Antibody variants against an Alteromonadales ArsR family regulator

The antibody Fv described here covers a mostly helical surface on an ArsR family transcriptional regulator from Alteromonadales. The patch is rich in arginine and lysine, interspersed with polar side chains and isoleucines.

Target sequence: MLKIQANDSNVMDIFKALADANRRKVIEALYEEDGLSIKQLTHGSTISRQAMTKHLNILIRSKIVTAEFSGKERVHKLNPKAVKVLFDWLAPFAQQWDVRLERLAQQLGEKE

Starting Fv: VH: QITLKESGPTLVKPTQTLTLTCTVSGFSLTDSFVHWIRQPPGKALEWLGVIDDEDEKTYNAAFMSRLTITKDNSKNQVVLTMNNMDPVDTATYYCARQEIELNAFDYWGQGTLVTVSS VL: DIQMTQSPSSLSASVGDRVTITCKASQDILGLLAWYQQKPGKAPKLLIYDESKRATGVPDRFSGSGYGTDFTFTISSLQPEDIATYFCQQGGSDTWTFGQGTKLEIK

A model of the two together, with the target as the first chain:
């Protein structure tokens, strides 16, 4: 039986952070090149600097993104540990499906 | 030390244009956003608009037809222009700083009361 | 616009009391909520940002919490210098909206 703790507020924050297309685009940009400033992130975007600030704050609060100084600029990086938290939450659901496929393969007489 | 100070007229006649200047010190206008916010006597604060570090502006829809915010980075000044003033626009006007990536106003000017009356 | 509904509108308490003020947003603001203190004739002072983080120099007796649309501001032990109006502010949308305020008085 799958058990999901009521105090997994980090998982909830990650889901809320991913629920916006602009925030997903930021994540994709940081996956391809980390250490980007807000100016660099805004350059490839249709949203204002103020809107990007709100999106970055949401991503930082959910721990998907971390921010640090590189010289005089604040730069942003993707935090893979937060993505792993989401994956670990989803994994039991996918595992049940894998068990069903293995049983079907055995019933058909196939060996893996 | 970080400071903001509003300056301009304290009395304006109806239909006239209000111009207020926010002079900042202790930070660069290229590193922060500056907002204009007003408070009618005894009432809640009303956000008017913002100018960001790249001179992009966002205005409250209720005011955008008569509101302009500009800045001069070399003079450390942000200017509010509001056309067609009405007695209901009587309020204390504040400028306030938003540090980039803060979703709050961490430093405020002392405010200037603008009275709109004949 | 996101509406911020604050309660109570006024509050009277004794020194040492625990004081609680609530703020409700008309839609989810993803924790982008701040609390301010405003004394008569003065500019607002930031106390709490991102629902629960204290601004620099703000005493420990001030705290914030919340989830979704419901937010709480608490003064754990009221001091005489805490007489002020307190209000919340949302930053979760394109606009910035303030609660109407809670006037706090000492009995």
């Amino acid at each position: 039986m799958l058990k999901i703790q009521a105090n997994d507020s980090n998982v909830m924050d990650i889901f809320k952070a991913l629920a916006d297309a602009n925030r997903r685009k930021v994540i994709e940009a940081l996956y391809e090149e980390d250490g980007l400033s807000i100016k660099q992130l805004t350059h490839g975007s249709t949203i204002s600097r103020q809107a990007m600030t709100k999106h970055l704050n949401i991503l930082i609060r959910s721990k998907i993104v971390t921010a640090e100084f590189s010289g005089k600029e604040r730069v942003h990086k993707l935090n893979p540990k937060a993505v792993k938290v989401l994956f670990d939450w989803l994994a039991p659901f996918a595992q049940q499906w894998d068990v069903r496929l293995e049983r079907l393969a055995q019933q058909l007489g196939e060996k893996e | 030390q970080i400071t903001l100070k509003e300056s301009g007229p304290t009395l304006v006649k109806p239909t006239q244009t209000l111009t207020l200047t926010c002079t900042v010190s202790g930070f660069s206008l290229t590193d922060s956003f500056v907002h204009w916010i007003r408070q009618p006597p005894g009432k809640a604060l009303e956000w008017l608009g913002v100018i960001d570090d790249e001179d992009e502006k966002t205005y409250n829809a209720a005011f955008m037809s008569r509101l302009t915010i500009t800045k001069d980075n070399s003079k450390n000044q942000v200017v509010l222009t509001m056309n067609n003033m009405d007695p209901v626009d009587t309020a204390t006007y504040y400028c306030a700083r938003q540090e980039i990536e803060l979703n709050a106003f961490d430093y405020w000017g002392q405010g200037t009361l603008v009275t709109v009356s004949s | 616009d996101i509406q911020m509904t604050q309660s109570p509108s006024s509050l009277s308490a004794s020194v040492g009391d625990r004081v609680t003020i609530t703020c409700k947003a008309s839609q989810d603001i993803l924790g982008l909520l701040a609390w301010y203190q405003q004394k008569p004739g003065k500019a607002p002072k930031l106390l709490i940002y991102d629902e629960s983080k204290r601004a620099t120099g703000v005493p420990d007796r001030f705290s914030g919490s919340g989830y979704g649309t419901d937010f709480t501001f608490t003064i754990s032990s009221l001091q005489p210098e805490d007489i002020a109006t307190y209000f919340c502010q949302q930053g979760g949308s394109d606009t910035w909206t303030f609660g109407q305020g809670t006037k706090l008085e000492i009995k």

All structures are computed, and the changes in binding are estimated from them without any experimental check. The prefixes H: and L: mark the binder's heavy and light chains, and residues without a prefix belong to the target. Numbering runs sequentially along each chain. Each variant adds one substitution to the template, the best design up to that point, and is compared with it.

What does L:p.Asp94Arg do in CDR-L3? It is expected to reduce affinity. L:Asp94 only grazes Gln50, but with arginine there, the Fv cannot be placed reliably on the target. A long, positive side chain may be unwelcome so near Lys54.

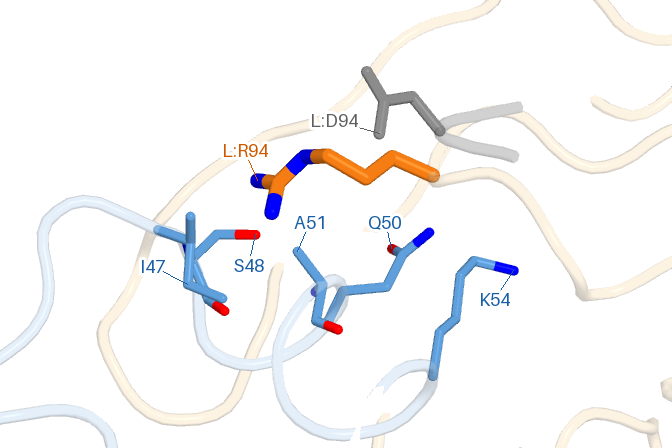
L:p.Asp94Arg laid onto the template's pose near Ser48, Gln50 and Lys54, with the old side chain gray, the new one orange and target residues blue. Only one of the repeated predictions is pictured each time, with dashes for its possible hydrogen bonds; the text counts only contacts that most of the models share.

How does H:p.Phe33Arg fare in CDR-H1? A reduction in affinity is expected. The phenylalanine ring rests against Arg49 and Gln50, whereas the arginine variant has no dependable binding mode. The likely cost is trading a flat packing surface for a positive charge beside Arg49.

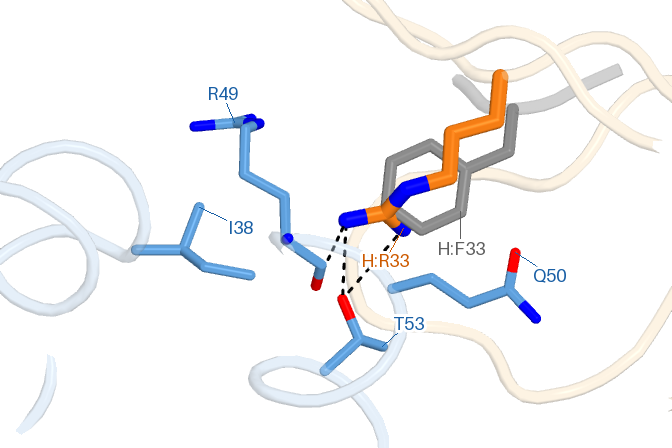
H:p.Phe33Arg with Ile38, Arg49, Gln50 and Thr53.

What follows from L:p.Leu32His in CDR-L1? This substitution is also expected to reduce affinity. L:Leu32 lies against Ile58, a natural pairing of aliphatic side chains, and histidine leaves the complex poorly defined. Its polar, rigid ring probably suits that nonpolar spot less well.

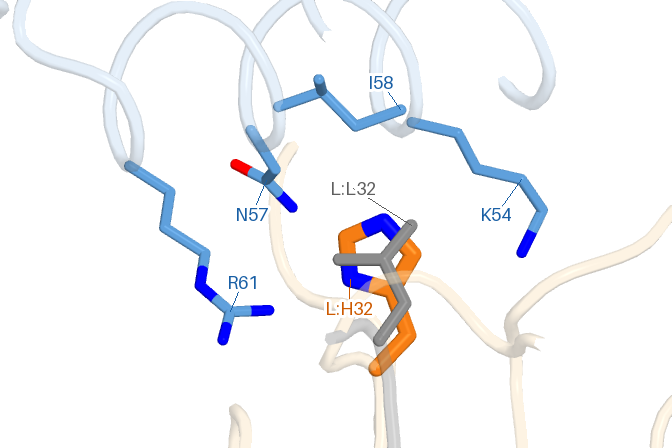
L:p.Leu32His beside Lys54, Asn57, Ile58 and Arg61.

What is the effect of H:p.His35Asn in CDR-H1? It is expected to enhance affinity, and this variant becomes the template. Both residues merely brush Gln50, so the differences lie elsewhere. H:Val50 now packs against Gln50, H:Gln98 hydrogen bonds to it, and L:Asp94 forms a salt bridge with Lys54. That lysine gives up backbone hydrogen bonds with L:Gly91 and L:Ser93 and its packing with L:Trp96. The smaller side chain may let its neighbors settle differently in this background.

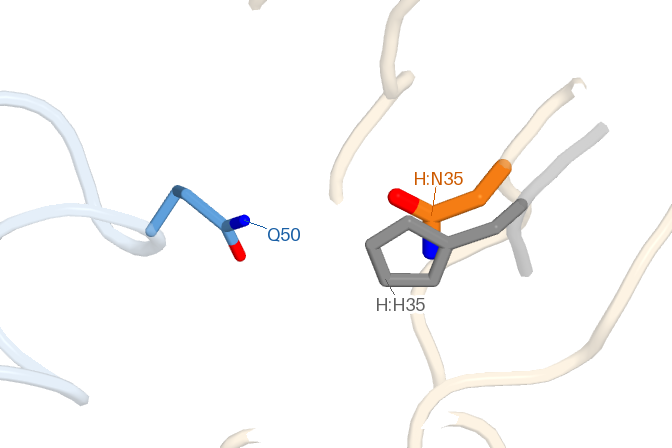
H:p.His35Asn next to Gln50.

What happens with L:p.Asp50Gln in CDR-L2? Affinity is expected to fall. The aspartate has a backbone hydrogen bond with Arg61, while the glutamine finds no lasting partner. The Fv shifts on the target, and L:Leu30 also loses its backbone hydrogen bond with Arg61. A short, acidic residue may help hold these loops beside the arginine.

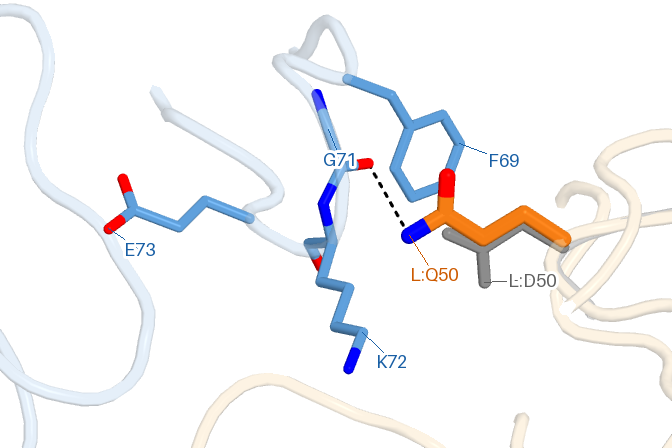
L:p.Asp50Gln, with the earlier binder laid onto the new pose, near Phe69, Gly71, Lys72 and Glu73.

How does CDR-L1 respond to L:p.Gly31Ile? The change is expected to reduce affinity. Glycine hardly reaches Arg61, whereas isoleucine packs against it, and new packing appears between H:Phe33 and Gln50 and from L:Tyr67 to Asp13 and Lys16. However, Arg61 loses its backbone hydrogen bonds with L:Leu30 and L:Asp50, and the salt bridge from L:Asp94 to Lys54 breaks. The added bulk seems to displace polar contacts worth more than the packing it brings.

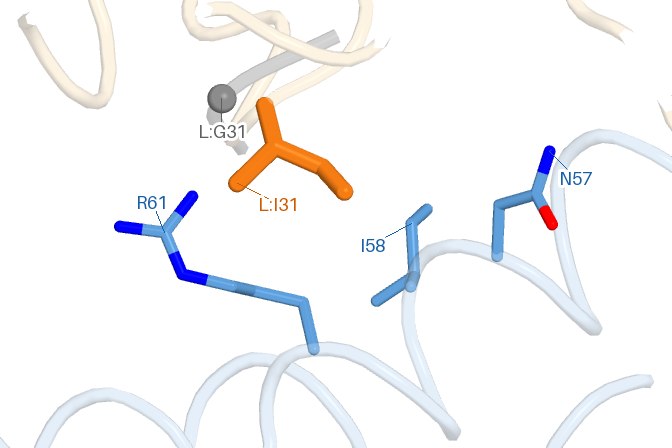
L:p.Gly31Ile with Asn57, Ile58 and Arg61.

What comes of L:p.Glu51Leu in CDR-L2? Enhanced affinity is expected, and the substitution is carried forward. A salt bridge to Arg61 gives way to leucine packing against the same residue, while the framework residue L:Tyr67 gains hydrogen bonds to Asp13 and Lys16. Arginine has a hydrocarbon stem as well as a charged tip, and covering it may be worth more here than an ion pair that competes with water.

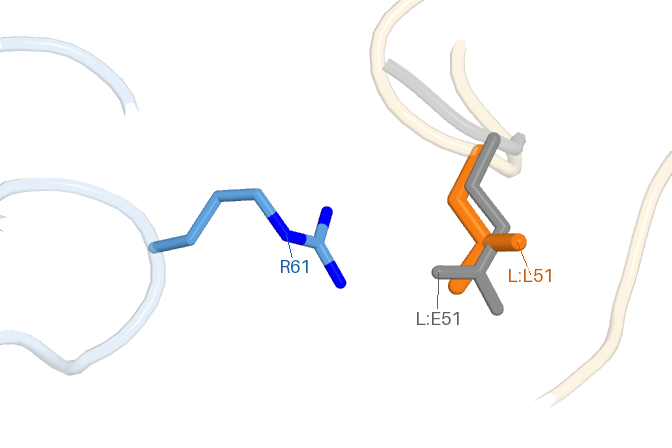
L:p.Glu51Leu beside Arg61.

What does L:p.Gly31Ile do now that the template carries L:Leu51? It is expected to reduce affinity sharply. The glycine again just skims Arg61, but this time the isoleucine variant yields no credible complex. Both results suggest that this position has little room, or needs the backbone freedom of glycine.

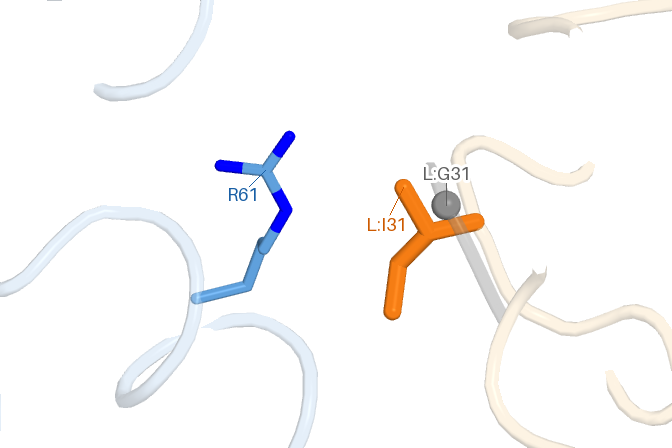
L:p.Gly31Ile shown with Arg61.

How does H:p.Leu102Tyr fare in CDR-H3? A large loss of affinity is expected. The leucine makes only glancing contact with Thr53 and Asn57, yet tyrosine leaves the Fv's placement uncertain. The bigger ring may crowd the target helix or distort the loop.

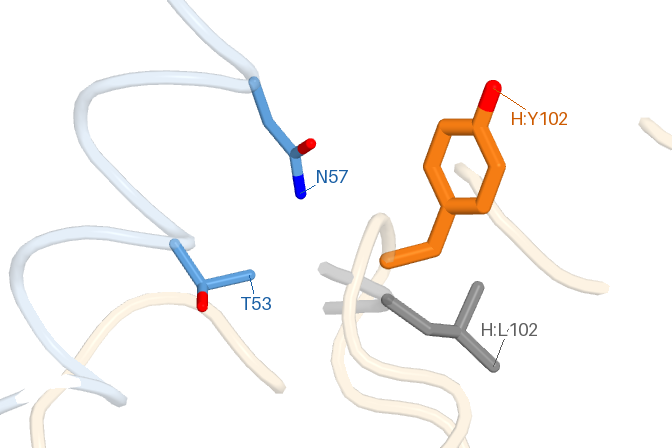
H:p.Leu102Tyr near Thr53 and Asn57.

And what of H:p.Leu102Ile at the same position? It is expected to reduce affinity, though less severely. Isoleucine touches Thr53 and Asn57 as lightly as leucine does. H:Ile100 gains packing with Ile38, and H:Glu101 with Leu56 and His76, while L:Leu32 parts from Lys54. These contacts do not clearly explain the loss, although both replacements point to a preference for leucine's shape.

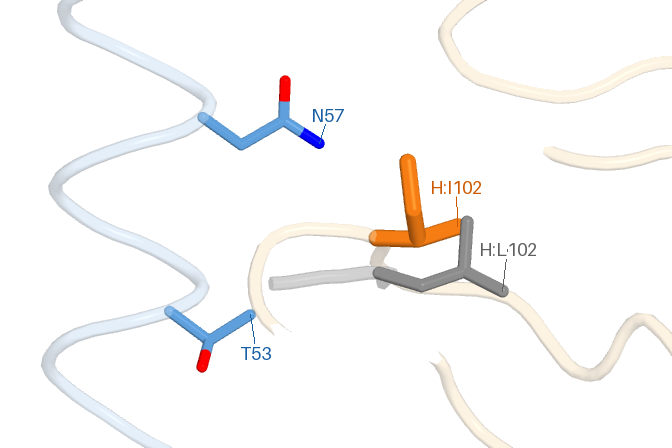
H:p.Leu102Ile near Thr53 and Asn57.

What is the effect of L:p.Asp28Met in CDR-L1? It is expected to reduce affinity greatly. L:Asp28 forms a salt bridge with Lys16, which uncharged methionine cannot replace, and no trustworthy arrangement emerges for the variant. The charge pair plausibly anchors this end of the interface.

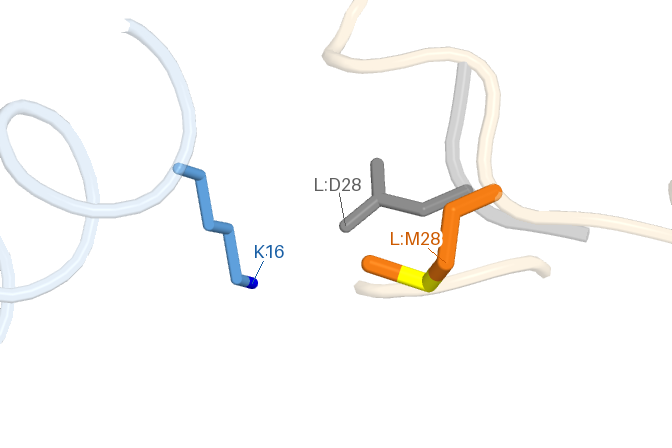
L:p.Asp28Met beside Lys16.

What happens with H:p.Glu101His in CDR-H3? It is expected to enhance affinity, and it joins the template. The glutamate packs against Ile38 and Arg74, forms a salt bridge with Arg74, and has a hydrogen bond to His76 and a backbone hydrogen bond to Asn57. Histidine keeps only the Asn57 bond and the Arg74 packing. Elsewhere, H:Ile100 gains a backbone hydrogen bond to Thr53 and H:Phe33 meets Gln50, while H:Glu54 leaves Lys39. A flat, polar ring can lie well against arginine, and it may seat the loop better despite the lost charge pair.

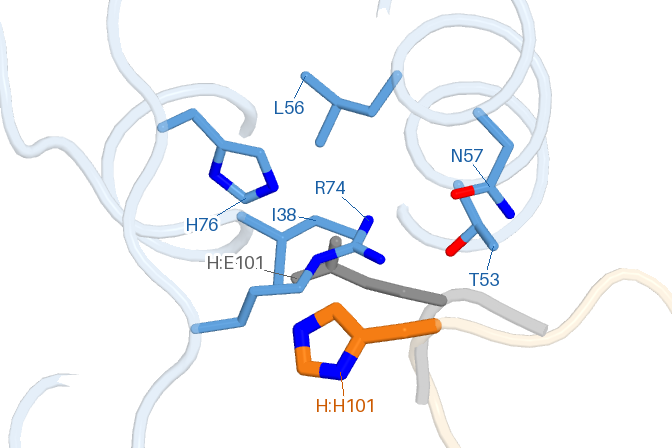
H:p.Glu101His among Ile38, Thr53, Asn57, Arg74 and His76.

What if H:p.Asn35His restores the starting residue in CDR-H1? Affinity is expected to stay about the same, and the template keeps asparagine. Either residue scarcely meets Gln50. Contacts form between H:Asp31 and Lys39, H:Asp53 and Arg49, and H:Gln98 and Gln50, while H:Asp52 comes away from Arg49 and L:Trp96 from Gln50. The earlier advantage of asparagine apparently depends on the surrounding sequence.

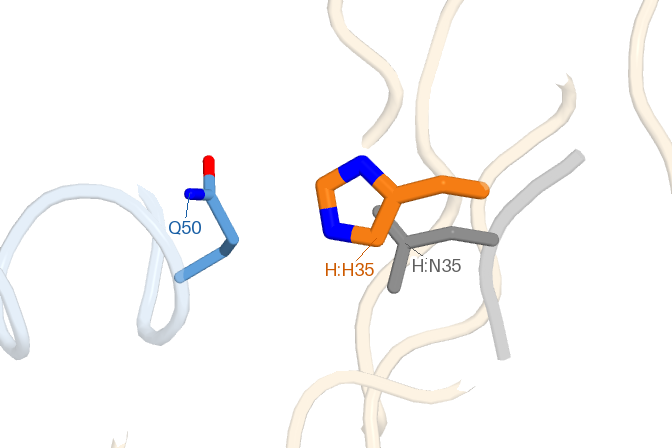
H:p.Asn35His next to Gln50.

How does CDR-H3 respond to H:p.His101Leu? A steep reduction in affinity is expected. Leucine preserves the backbone hydrogen bond to Asn57 and the Arg74 packing, and adds contact with Leu56, while H:Gln98 bonds to Gln50. However, H:Ile100 loses the backbone hydrogen bond to Thr53 that arrived with histidine. This hints that histidine supports a favorable loop position, though the contacts hardly account for so large a drop.

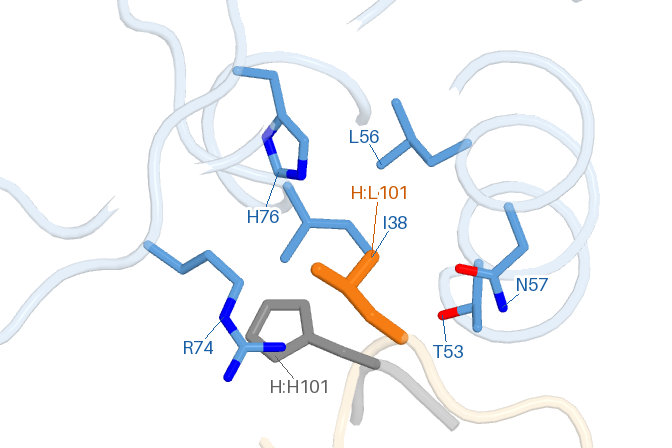
H:p.His101Leu among Thr53, Leu56, Asn57 and Arg74.

What does L:p.Asp94Asn do in CDR-L3? It is expected to leave affinity essentially unchanged, so the template stands. The salt bridge with Lys54 becomes a hydrogen bond, H:Asp53 packs against Arg49, and H:Gln98 bonds to Gln50. A negative charge here appears dispensable.

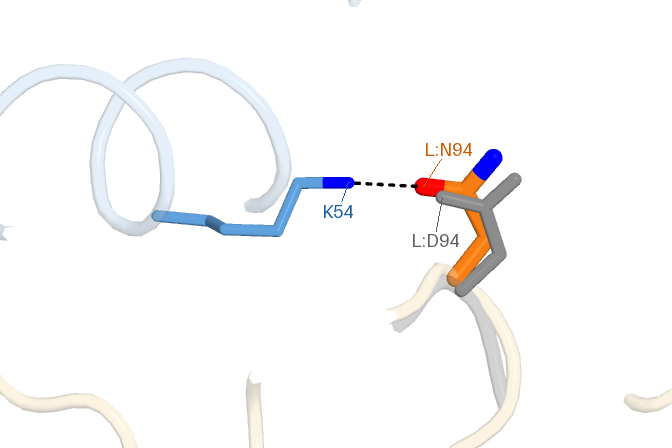
L:p.Asp94Asn beside Lys54.

And what of L:p.Asp94Gly? Again no appreciable change in affinity is expected, and aspartate stays. Glycine loses the salt bridge and only brushes Lys54, while H:Gln98 gains packing and a hydrogen bond with Gln50, and H:His101 reaches Ile38. Those gains may compensate, or the bridge may contribute little. The earlier penalty for arginine therefore seems to reflect its own charge or bulk.

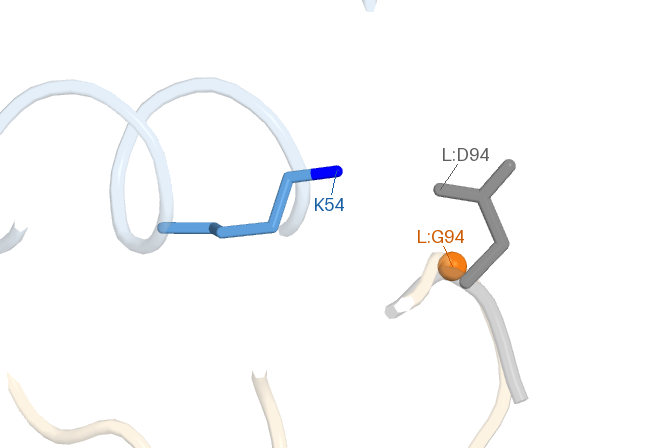
L:p.Asp94Gly beside Lys54.

What follows from H:p.Thr58Asp in CDR-H2? Expected affinity holds roughly level, and the substitution is not retained. Threonine grazes Ser48, in a target loop, whereas aspartate hydrogen bonds to it, and H:Gln98 again bonds to Gln50. The new bonds may do little more than replace those made with water.

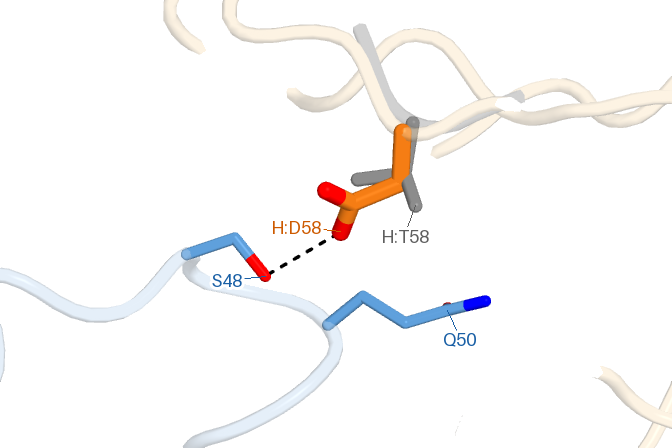
H:p.Thr58Asp with Ser48 and Gln50.

How does H:p.Asn35Gly fare in CDR-H1? It is expected to make little difference to affinity, and the template is unchanged. Asparagine's faint contact with Gln50 disappears, and Gln50 exchanges its packing with L:Trp96 for a hydrogen bond with H:Gln98. In this background, position H:35 appears to tolerate quite different sizes.

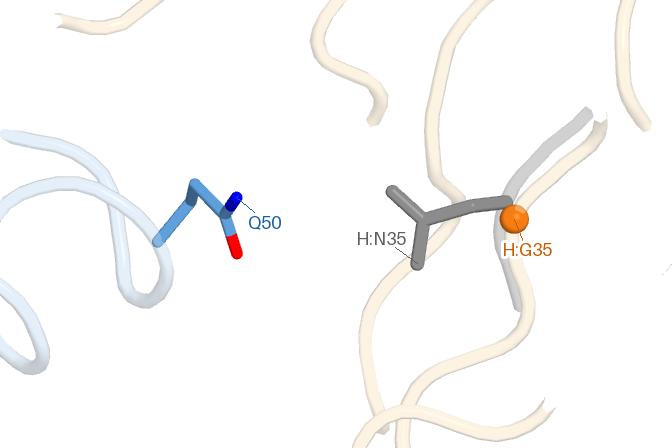
H:p.Asn35Gly next to Gln50.

Which design ranks highest overall? It is the one combining H:p.His35Asn, L:p.Glu51Leu and H:p.Glu101His. Together these are expected to enhance affinity greatly over the starting Fv, and the interface is predicted with confidence.

Final Fv: VH: QITLKESGPTLVKPTQTLTLTCTVSGFSLTDSFVNWIRQPPGKALEWLGVIDDEDEKTYNAAFMSRLTITKDNSKNQVVLTMNNMDPVDTATYYCARQEIHLNAFDYWGQGTLVTVSS VL: DIQMTQSPSSLSASVGDRVTITCKASQDILGLLAWYQQKPGKAPKLLIYDLSKRATGVPDRFSGSGYGTDFTFTISSLQPEDIATYFCQQGGSDTWTFGQGTKLEIK

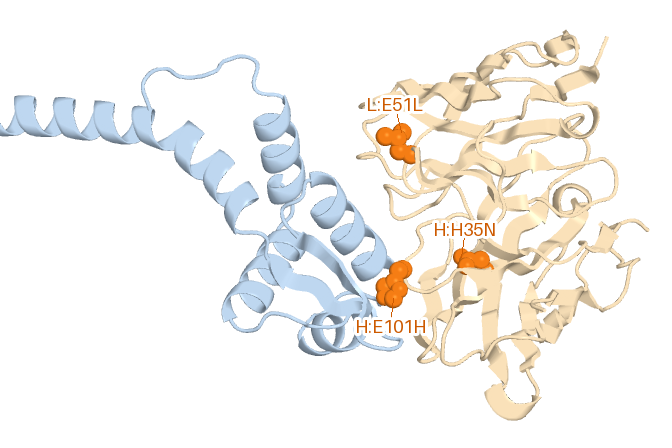
The whole final complex, with the target pale blue, the binder pale orange and side chains that differ from the start as orange spheres.

What, then, does this target want from a binder? The predictions favor selectively placed acidic residues along with side chains that pack against the target's arginines and lysines. On the light chain, that means aspartate at L:28 for Lys16 and leucine at L:32 against Lys54, Asn57 and Ile58. Around Arg61 they favor glycine at L:31, aspartate at L:50 and leucine at L:51, with the backbone hydrogen bonds of L:Leu30 and L:Asp50 intact.

On the heavy chain, they favor phenylalanine at H:33 over Arg49 and Gln50, histidine at H:101 against Arg74, and leucine at H:102, with H:Ile100 bonded to Thr53. The modeled interface also includes salt bridges from H:Asp53 and H:Glu54 to Arg49 and hydrogen bonds from L:Tyr67 to Asp13 and Lys16, though no variant alters those residues. Positions H:35, H:58 and L:94 allow some latitude.

The predictions argue against arginine at H:33 or L:94, histidine at L:32, added bulk at L:31 or H:102, and leucine at H:101. They also disfavor the neutral replacements tried at L:28 and L:50, and even isoleucine at H:102. Although the surface is basic, charge matching alone is a poor guide: at both L:51 and H:101, a side chain that packs against an arginine is preferred to a glutamate that forms a salt bridge with it.